# Fitting a nanobody to ribosomal protein uL29

The target is uL29, a protein of the large subunit of the bacterial ribosome. The site lies mostly on helices, where nonpolar side chains mix with glutamates and asparagines.

Target sequence: MSINDLRELSIMELENKILDLKKELMDSRFALATSQIEDTSVFKKIKKEIAQANTILNQKINDMNAEDNNE

Starting nanobody (VHH): EVQLVESGGGLVEAGGSLRLSCVASGLTRSPKIMAWFRQVPGQEREFVSHIIWRSGSTYYADSVKGRFTISRDNAKNAMYLQMNELKPDDTAVYYCAAIQFLSPGALVNGGFSFWGQGTQVTVSS

Here is the predicted structure of the unmutated complex.
Amino acid sequence: MSINDLRELSIMELENKILDLKKELMDSRFALATSQIEDTSVFKKIKKEIAQANTILNQKINDMNAEDNNE
Amino acid sequence: EVQLVESGGGLVEAGGSLRLSCVASGLTRSPKIMAWFRQVPGQEREFVSHIIWRSGSTYYADSVKGRFTISRDNAKNAMYLQMNELKPDDTAVYYCAAIQFLSPGALVNGGFSFWGQGTQVTVSS
């Protein structure tokens, strides 16, 4: 999922996406530890997606917190 | 002092409906987000639904989607949860919550600024 695709998600969708990615990373680490996989390139990809999603989430949170709802 | 007051809970037969209300007082600004959570004793608090106050955009937990409808009345600082097709699994204490400053993860984990006292919903079979 590209960073531009992430920008189209809502705050809640981003929080859920990050939870899903963290579970995927944990599952991949378990598969490596039990010798079900040997290739670790997927960890770098998942970690990058998590970092991108957190960046966009924080931007959206900051934007919402700056809004003036009483205007 | 900010107060959130829930009402509308009660006992209802499976398949029935209830409408919960939450009225906010003492807010100097409208909240950013208001939400409903529910909790069964001995279990973690569960997200039910939220509404983005400014836009009116809504979000629902999968377990209630299509059966529950969240809405707001901006003039009354009130939020509502219409609960249809109620199941015994919906039995819980329902809490109204509000955020004026959003932190990462708060929507999922219940890190809201203000909470009501809760209203009991009991669904009999």

All structures and effects on binding here are computed, not measured. Numbering runs sequentially along each chain and follows no antibody scheme. Each trial alters the best design so far, called the incumbent.

## The CDR1 and CDR3 loops

Do S30N and S103R together make a stronger binder, a weaker one, or no difference? A stronger one, by prediction, and both enter the incumbent. In CDR1, Asn30 brushes target Glu71, where serine had no steady contact. In CDR3, Arg103 only grazes target Glu15 and Ile61, as serine did. These light contacts explain little, and neither change can be credited alone.

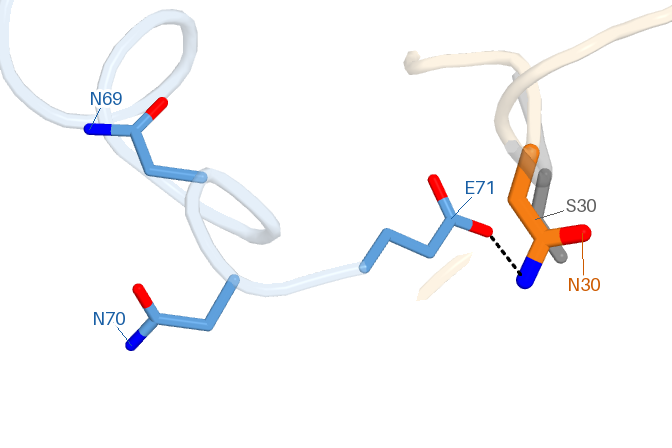
S30N beside target Asn69, Asn70 and Glu71, with the old side chain gray, the new one orange and target residues blue. These views use one predicted model apiece and draw its polar contacts as dashes; only those that persist from model to model count as bonds in the text.

If the R103Q variant were built, would it beat the incumbent? Probably not; they are predicted to be even, so Arg103 stays. Glutamine skims the same target residues, Glu15 and Ile61, while binder Lys32 gains a hydrogen bond to target Asn69. The positive charge at 103 appears dispensable.

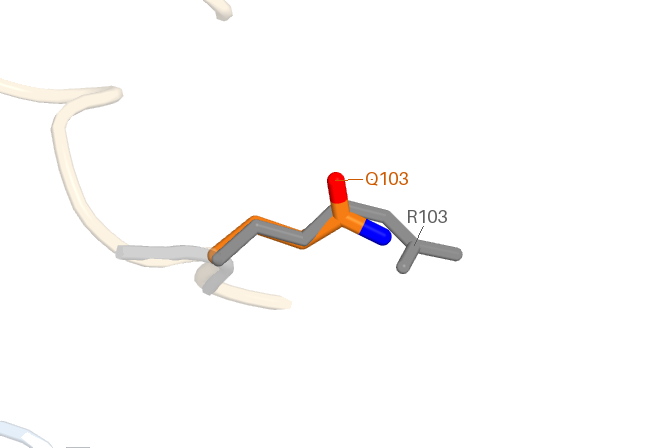
R103Q, with no target residue close enough to draw.

Does F101Y leave less affinity than the incumbent has? No, predicted affinity is about the same, and Phe101 stays. Either CDR3 ring rests against target Asn65, and the added hydroxyl finds no new partner.

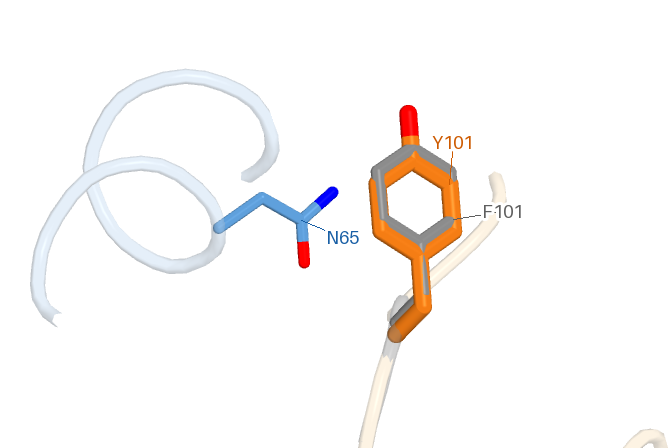
F101Y beside target Asn65.

What happens to predicted affinity with G105F? It rises sharply, and Phe105 joins the incumbent. Glycine at this CDR3 position offers only a backbone hydrogen bond to target Glu15. Phenylalanine keeps that bond and lays its ring against target Glu15, Ile18, Leu19 and Leu57. Covering this largely nonpolar patch probably outweighs the loss of binder Leu107's backbone hydrogen bond to Glu15.

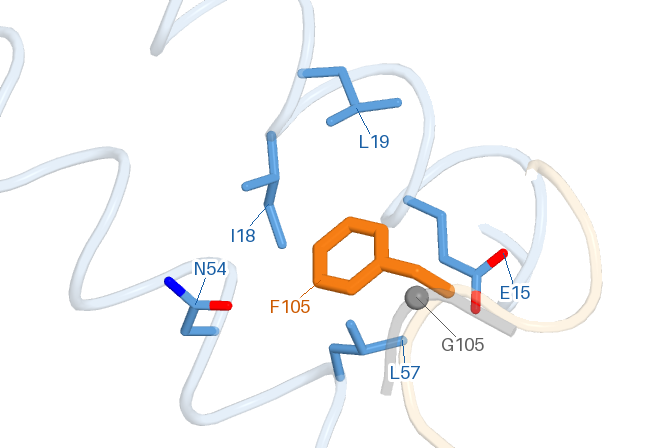
G105F with target Glu15, Ile18, Leu19, Asn54 and Leu57.

Is binding diminished by I33Y? No, it is predicted to be about level, and Ile33 stays. Both side chains lean from CDR1 onto target Met64, so the larger ring seems to fit without adding anything useful.

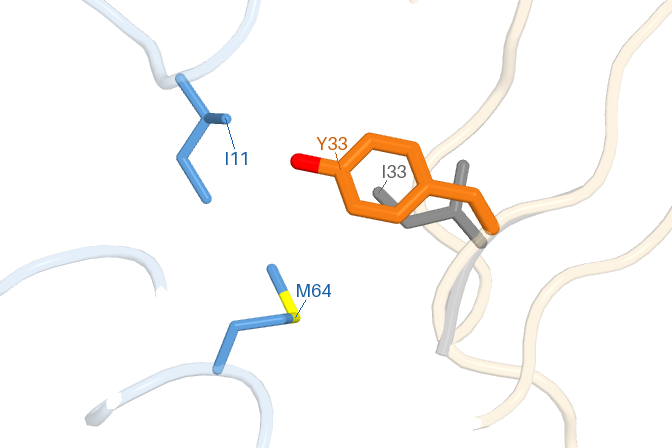
I33Y with target Ile11 and Met64.

## Along CDR3

Would L107A be a gain or a loss for binding? A large predicted loss, so Leu107 stays. Leucine nestles against target Ile11 and Met12, whereas alanine scarcely reaches Met12 and Glu15. Binder Val108 also loses its backbone hydrogen bond to target Glu15. A new salt bridge from binder Arg29 to target Asp68 apparently cannot replace the lost fit.

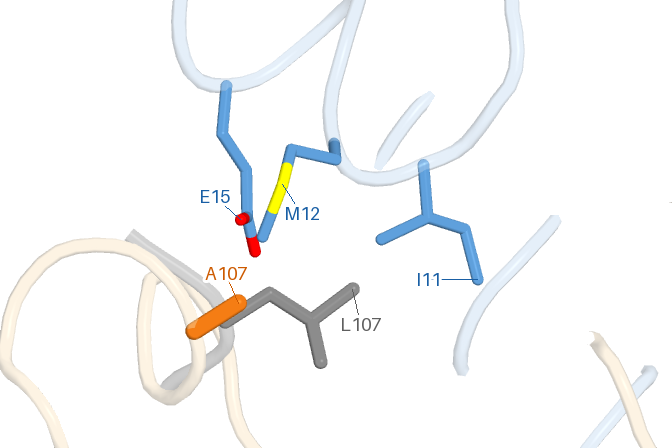
L107A with target Ile11, Met12 and Glu15.

Does the F112Y variant retain less affinity than the incumbent? No, it is predicted to hold more, and Tyr112 is carried forward. Neither ring makes steady contact with the target, but binder Leu107 now presses against target Glu15 and regains its backbone hydrogen bond there. The benefit may be indirect, through the way CDR3 is held.

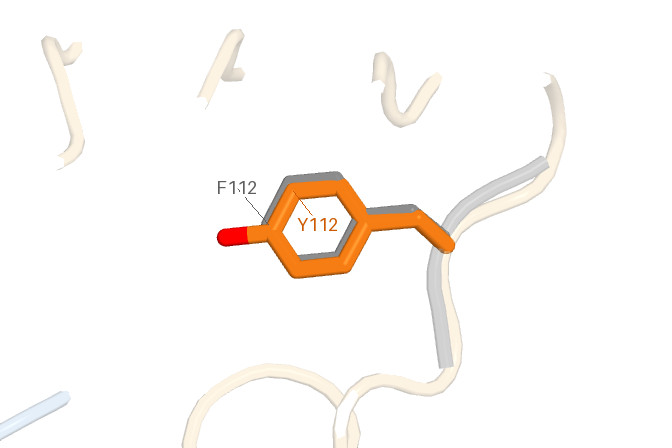
F112Y, with no target residue near enough to show.

How does predicted affinity respond to V108E? It falls steeply, and Val108 stays. Valine touches target Met12, Glu15 and Leu19, with a backbone hydrogen bond to Glu15. Glutamate keeps only the Met12 contact, and binder Leu107 loses its hold on Glu15 too. A negative charge probably suits neither the nonpolar surface nor the target's nearby carboxylate.

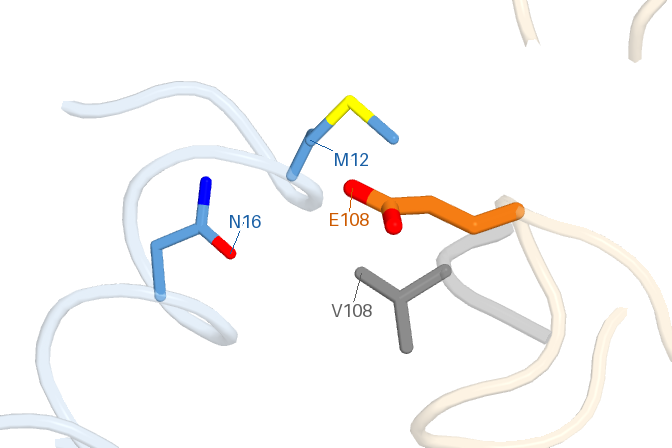
V108E with target Met12 and Asn16, the old binder laid onto the new pose.

Does P104V diminish binding? Yes, modelled binding is weaker, so Pro104 stays. Both residues sit against target Ile61, so the contacts do not explain the drop. Proline restricts the backbone and may help hold the loop in shape.

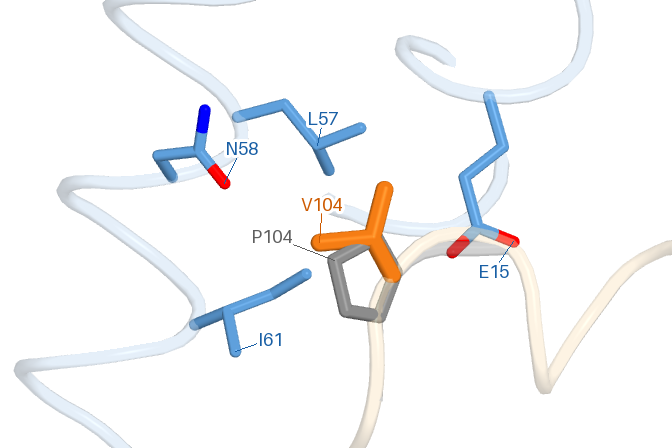
P104V with target Glu15, Leu57, Asn58 and Ile61.

Is A106Y a gain or a loss? A large loss in computed binding, and Ala106 stays. Either residue merely grazes target Glu15. Binder Leu107 no longer presses on that glutamate, although binder Arg54 gains a hydrogen bond to the backbone of target Glu67. The bulky ring may disturb the neighbouring stretch of loop.

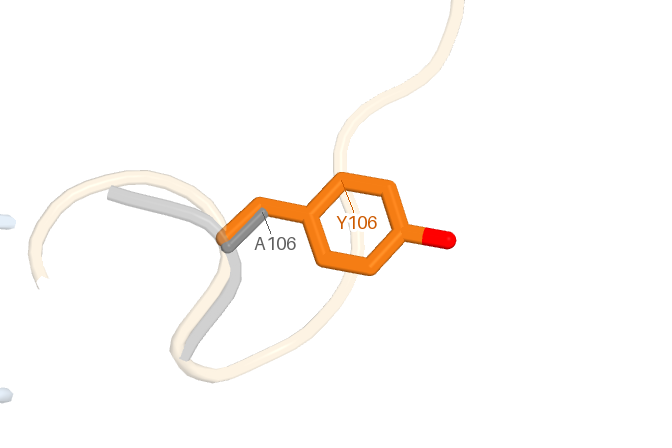
A106Y, with no target residue within drawing range.

## Around target Met12 and Glu15

Does Y59D count as stronger, weaker or unchanged? Essentially unchanged in predicted binding, so Tyr59 stays. This CDR2 tyrosine lies against target Met12, which aspartate hardly reaches. Binder Val108 also loses contact with Met12, while binder Asn30 settles against target Asn69. The ring at 59 seems not to be essential.

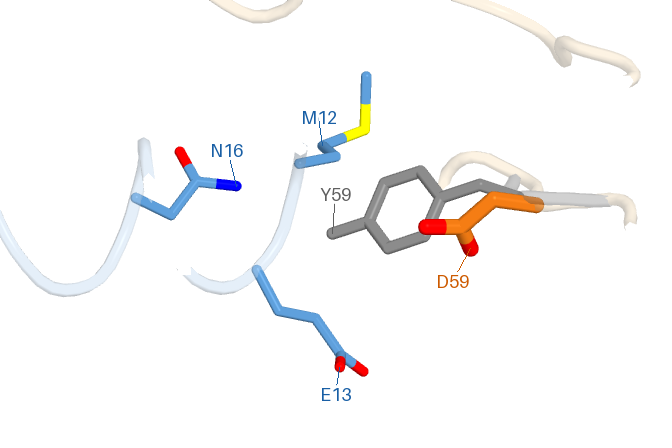
Y59D with target Met12, Glu13 and Asn16.

Would a variant built with F101A and L107R outbind the incumbent? Probably not; it is predicted to fall far short, and neither change is kept. In the incumbent, Phe101 meets target Asn65, and Leu107 meets target Ile11, Met12 and Glu15. The variant cannot be placed reliably, so its contacts are unknown. A charge on that nonpolar surface is a plausible cause, but the missing ring may also matter.

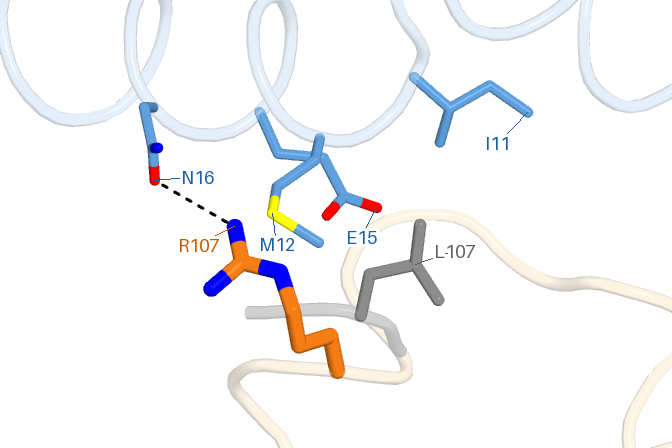
L107R with target Ile11, Met12, Glu15 and Asn16.

Does F105M leave the binder with less affinity? No, it is expected to retain about the same, and Phe105 stays. Methionine preserves the backbone hydrogen bond to target Glu15 and covers Glu15, Ile18 and Leu19, though not Leu57. A sizeable nonpolar side chain appears sufficient, whether aromatic or not.

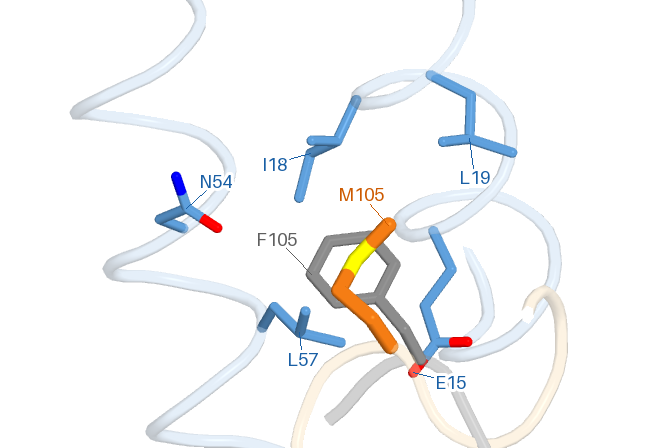
F105M with target Glu15, Ile18, Leu19, Asn54 and Leu57.

Where does predicted affinity go with A106I and L107I together? Far down, and both are dropped. Ile106, like alanine, only skims target Glu15. Ile107 still meets target Ile11 and Met12 but loses both packing and hydrogen bonding with Glu15. Binder Leu102 leaves target Ile11 and Ile61 for Met64, binder Ile33 loses Met64, and binder Arg54 gains a hydrogen bond to the backbone of target Glu67. Two side chains branching close to the backbone may reshape the loop, though their effects cannot be separated.

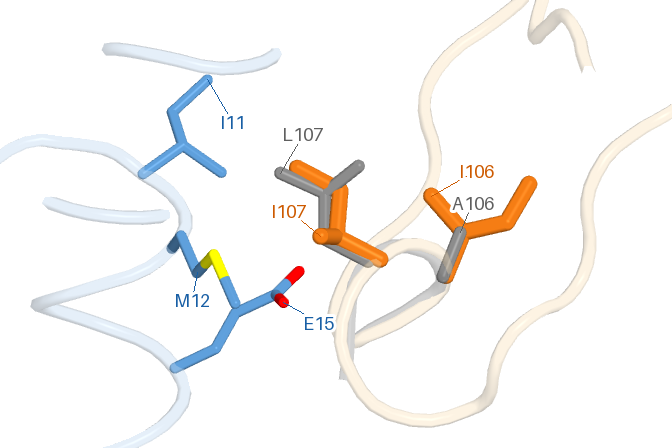
A106I and L107I with target Ile11, Met12 and Glu15.

Is binding diminished when Y59F accompanies F105K? Yes, greatly, according to the prediction, and the incumbent stands. Tyr59 normally rests on target Met12, and Phe105 on the patch around target Ile18 and Leu19. No dependable arrangement emerges for the variant. Since position 59 tolerates even aspartate, lysine's charge on the nonpolar patch is the likelier cause, though this trial does not isolate it.

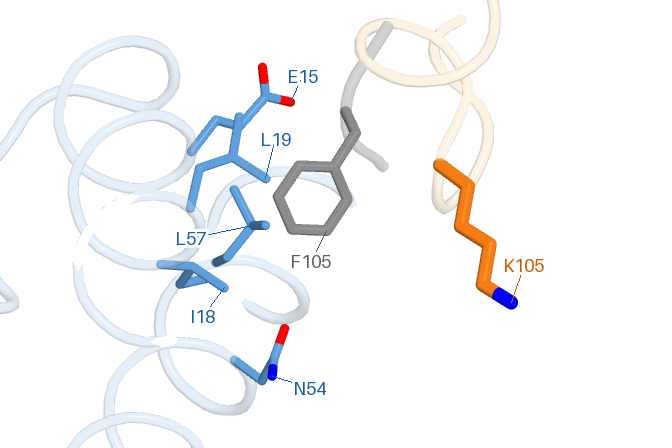
F105K laid onto the earlier design's pose, with target Glu15, Ile18, Leu19, Asn54 and Leu57.

## Across the helical face

Would K32N with L102R be a gain or a loss? A heavy loss in predicted binding, so neither is kept. In the incumbent, Lys32 lies along target Met64 and Asn65 and hydrogen-bonds to the Met64 backbone. Leu102 bridges target Ile11 and Ile61, with a backbone hydrogen bond to Asn65. The variant's placement is too uncertain to read contacts from. Shortening the lysine, replacing the leucine with a charge, or both could be responsible.

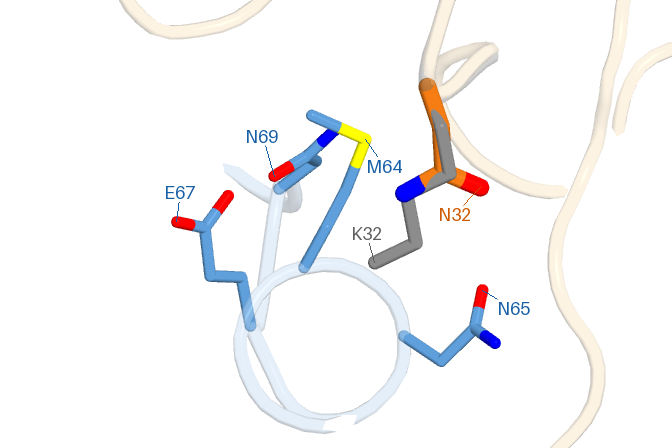
K32N laid onto the earlier design's pose, with target Met64, Asn65, Glu67 and Asn69.

Is the F105N variant a stronger binder, a weaker one, or the same? Much weaker, as modelled, and Phe105 stays. Asparagine keeps the backbone hydrogen bond to target Glu15 but gives up the packing against Glu15, Ile18, Leu19 and Leu57. Binder Ala106 gains a backbone hydrogen bond to Glu15, while binder Arg54 loses contact with target Glu67. Hydrogen bonds apparently cannot substitute for nonpolar coverage here.

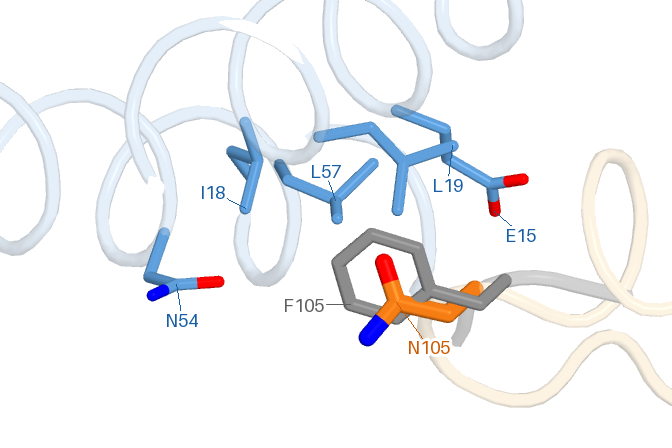
F105N with target Glu15, Ile18, Leu19, Asn54 and Leu57.

Assuming L107F were built, would it beat the incumbent? Probably not; its predicted binding is far weaker, and Leu107 stays. Phenylalanine keeps leucine's contacts with target Ile11, Met12 and Glu15, including the backbone hydrogen bond. Binder Ala106 gains a backbone bond to Glu15, but binder Val108 loses Met12. These shifts hardly explain so large a drop; the ring may be a poor shape for the space.

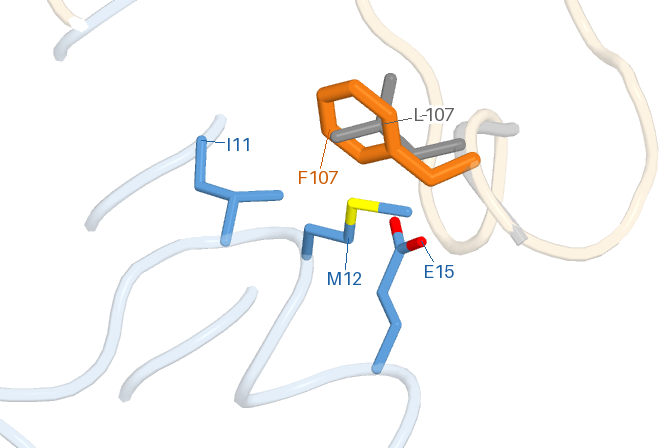
L107F with target Ile11, Met12 and Glu15.

## The whole interface

The best design carries S30N, S103R, G105F and F112Y. It is predicted to bind far better than the start, with a confidently modelled interface.

Final sequence: EVQLVESGGGLVEAGGSLRLSCVASGLTRNPKIMAWFRQVPGQEREFVSHIIWRSGSTYYADSVKGRFTISRDNAKNAMYLQMNELKPDDTAVYYCAAIQFLRPFALVNGGYSFWGQGTQVTVSS

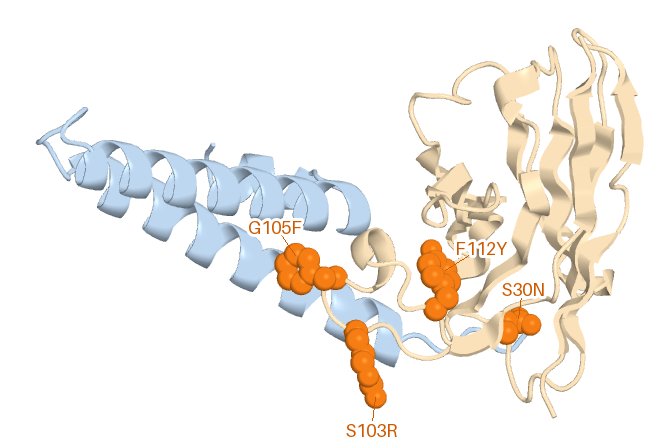
The final complex, with the target pale blue, the binder pale orange and side chains that differ from the start as orange spheres.

What does uL29 want from a binder? The predictions favor a nonpolar CDR3 surface whose backbone hydrogen-bonds to target Glu15 from positions 105, 107 and 108. Position 105 does best with a large hydrophobic side chain, phenylalanine or methionine, over target Ile18 and Leu19. Position 107 favors leucine against target Ile11 and Met12, with both smaller alanine and larger phenylalanine faring much worse. Binder Val108, Pro104 and a small Ala106 are worth keeping, and Tyr112 seems to help indirectly. Binder Lys32 and Leu102 reach target Met64 and Asn65 between them, though they are tested only as a pair.

Binder positions 33, 59, 101 and 103 tolerate the single changes tried. The predictions argue against bulk at 106, a negative charge at 108 and a small polar residue at 105. Less certainly, because the evidence comes from paired changes, they also argue against positive charges at 102, 105 and 107.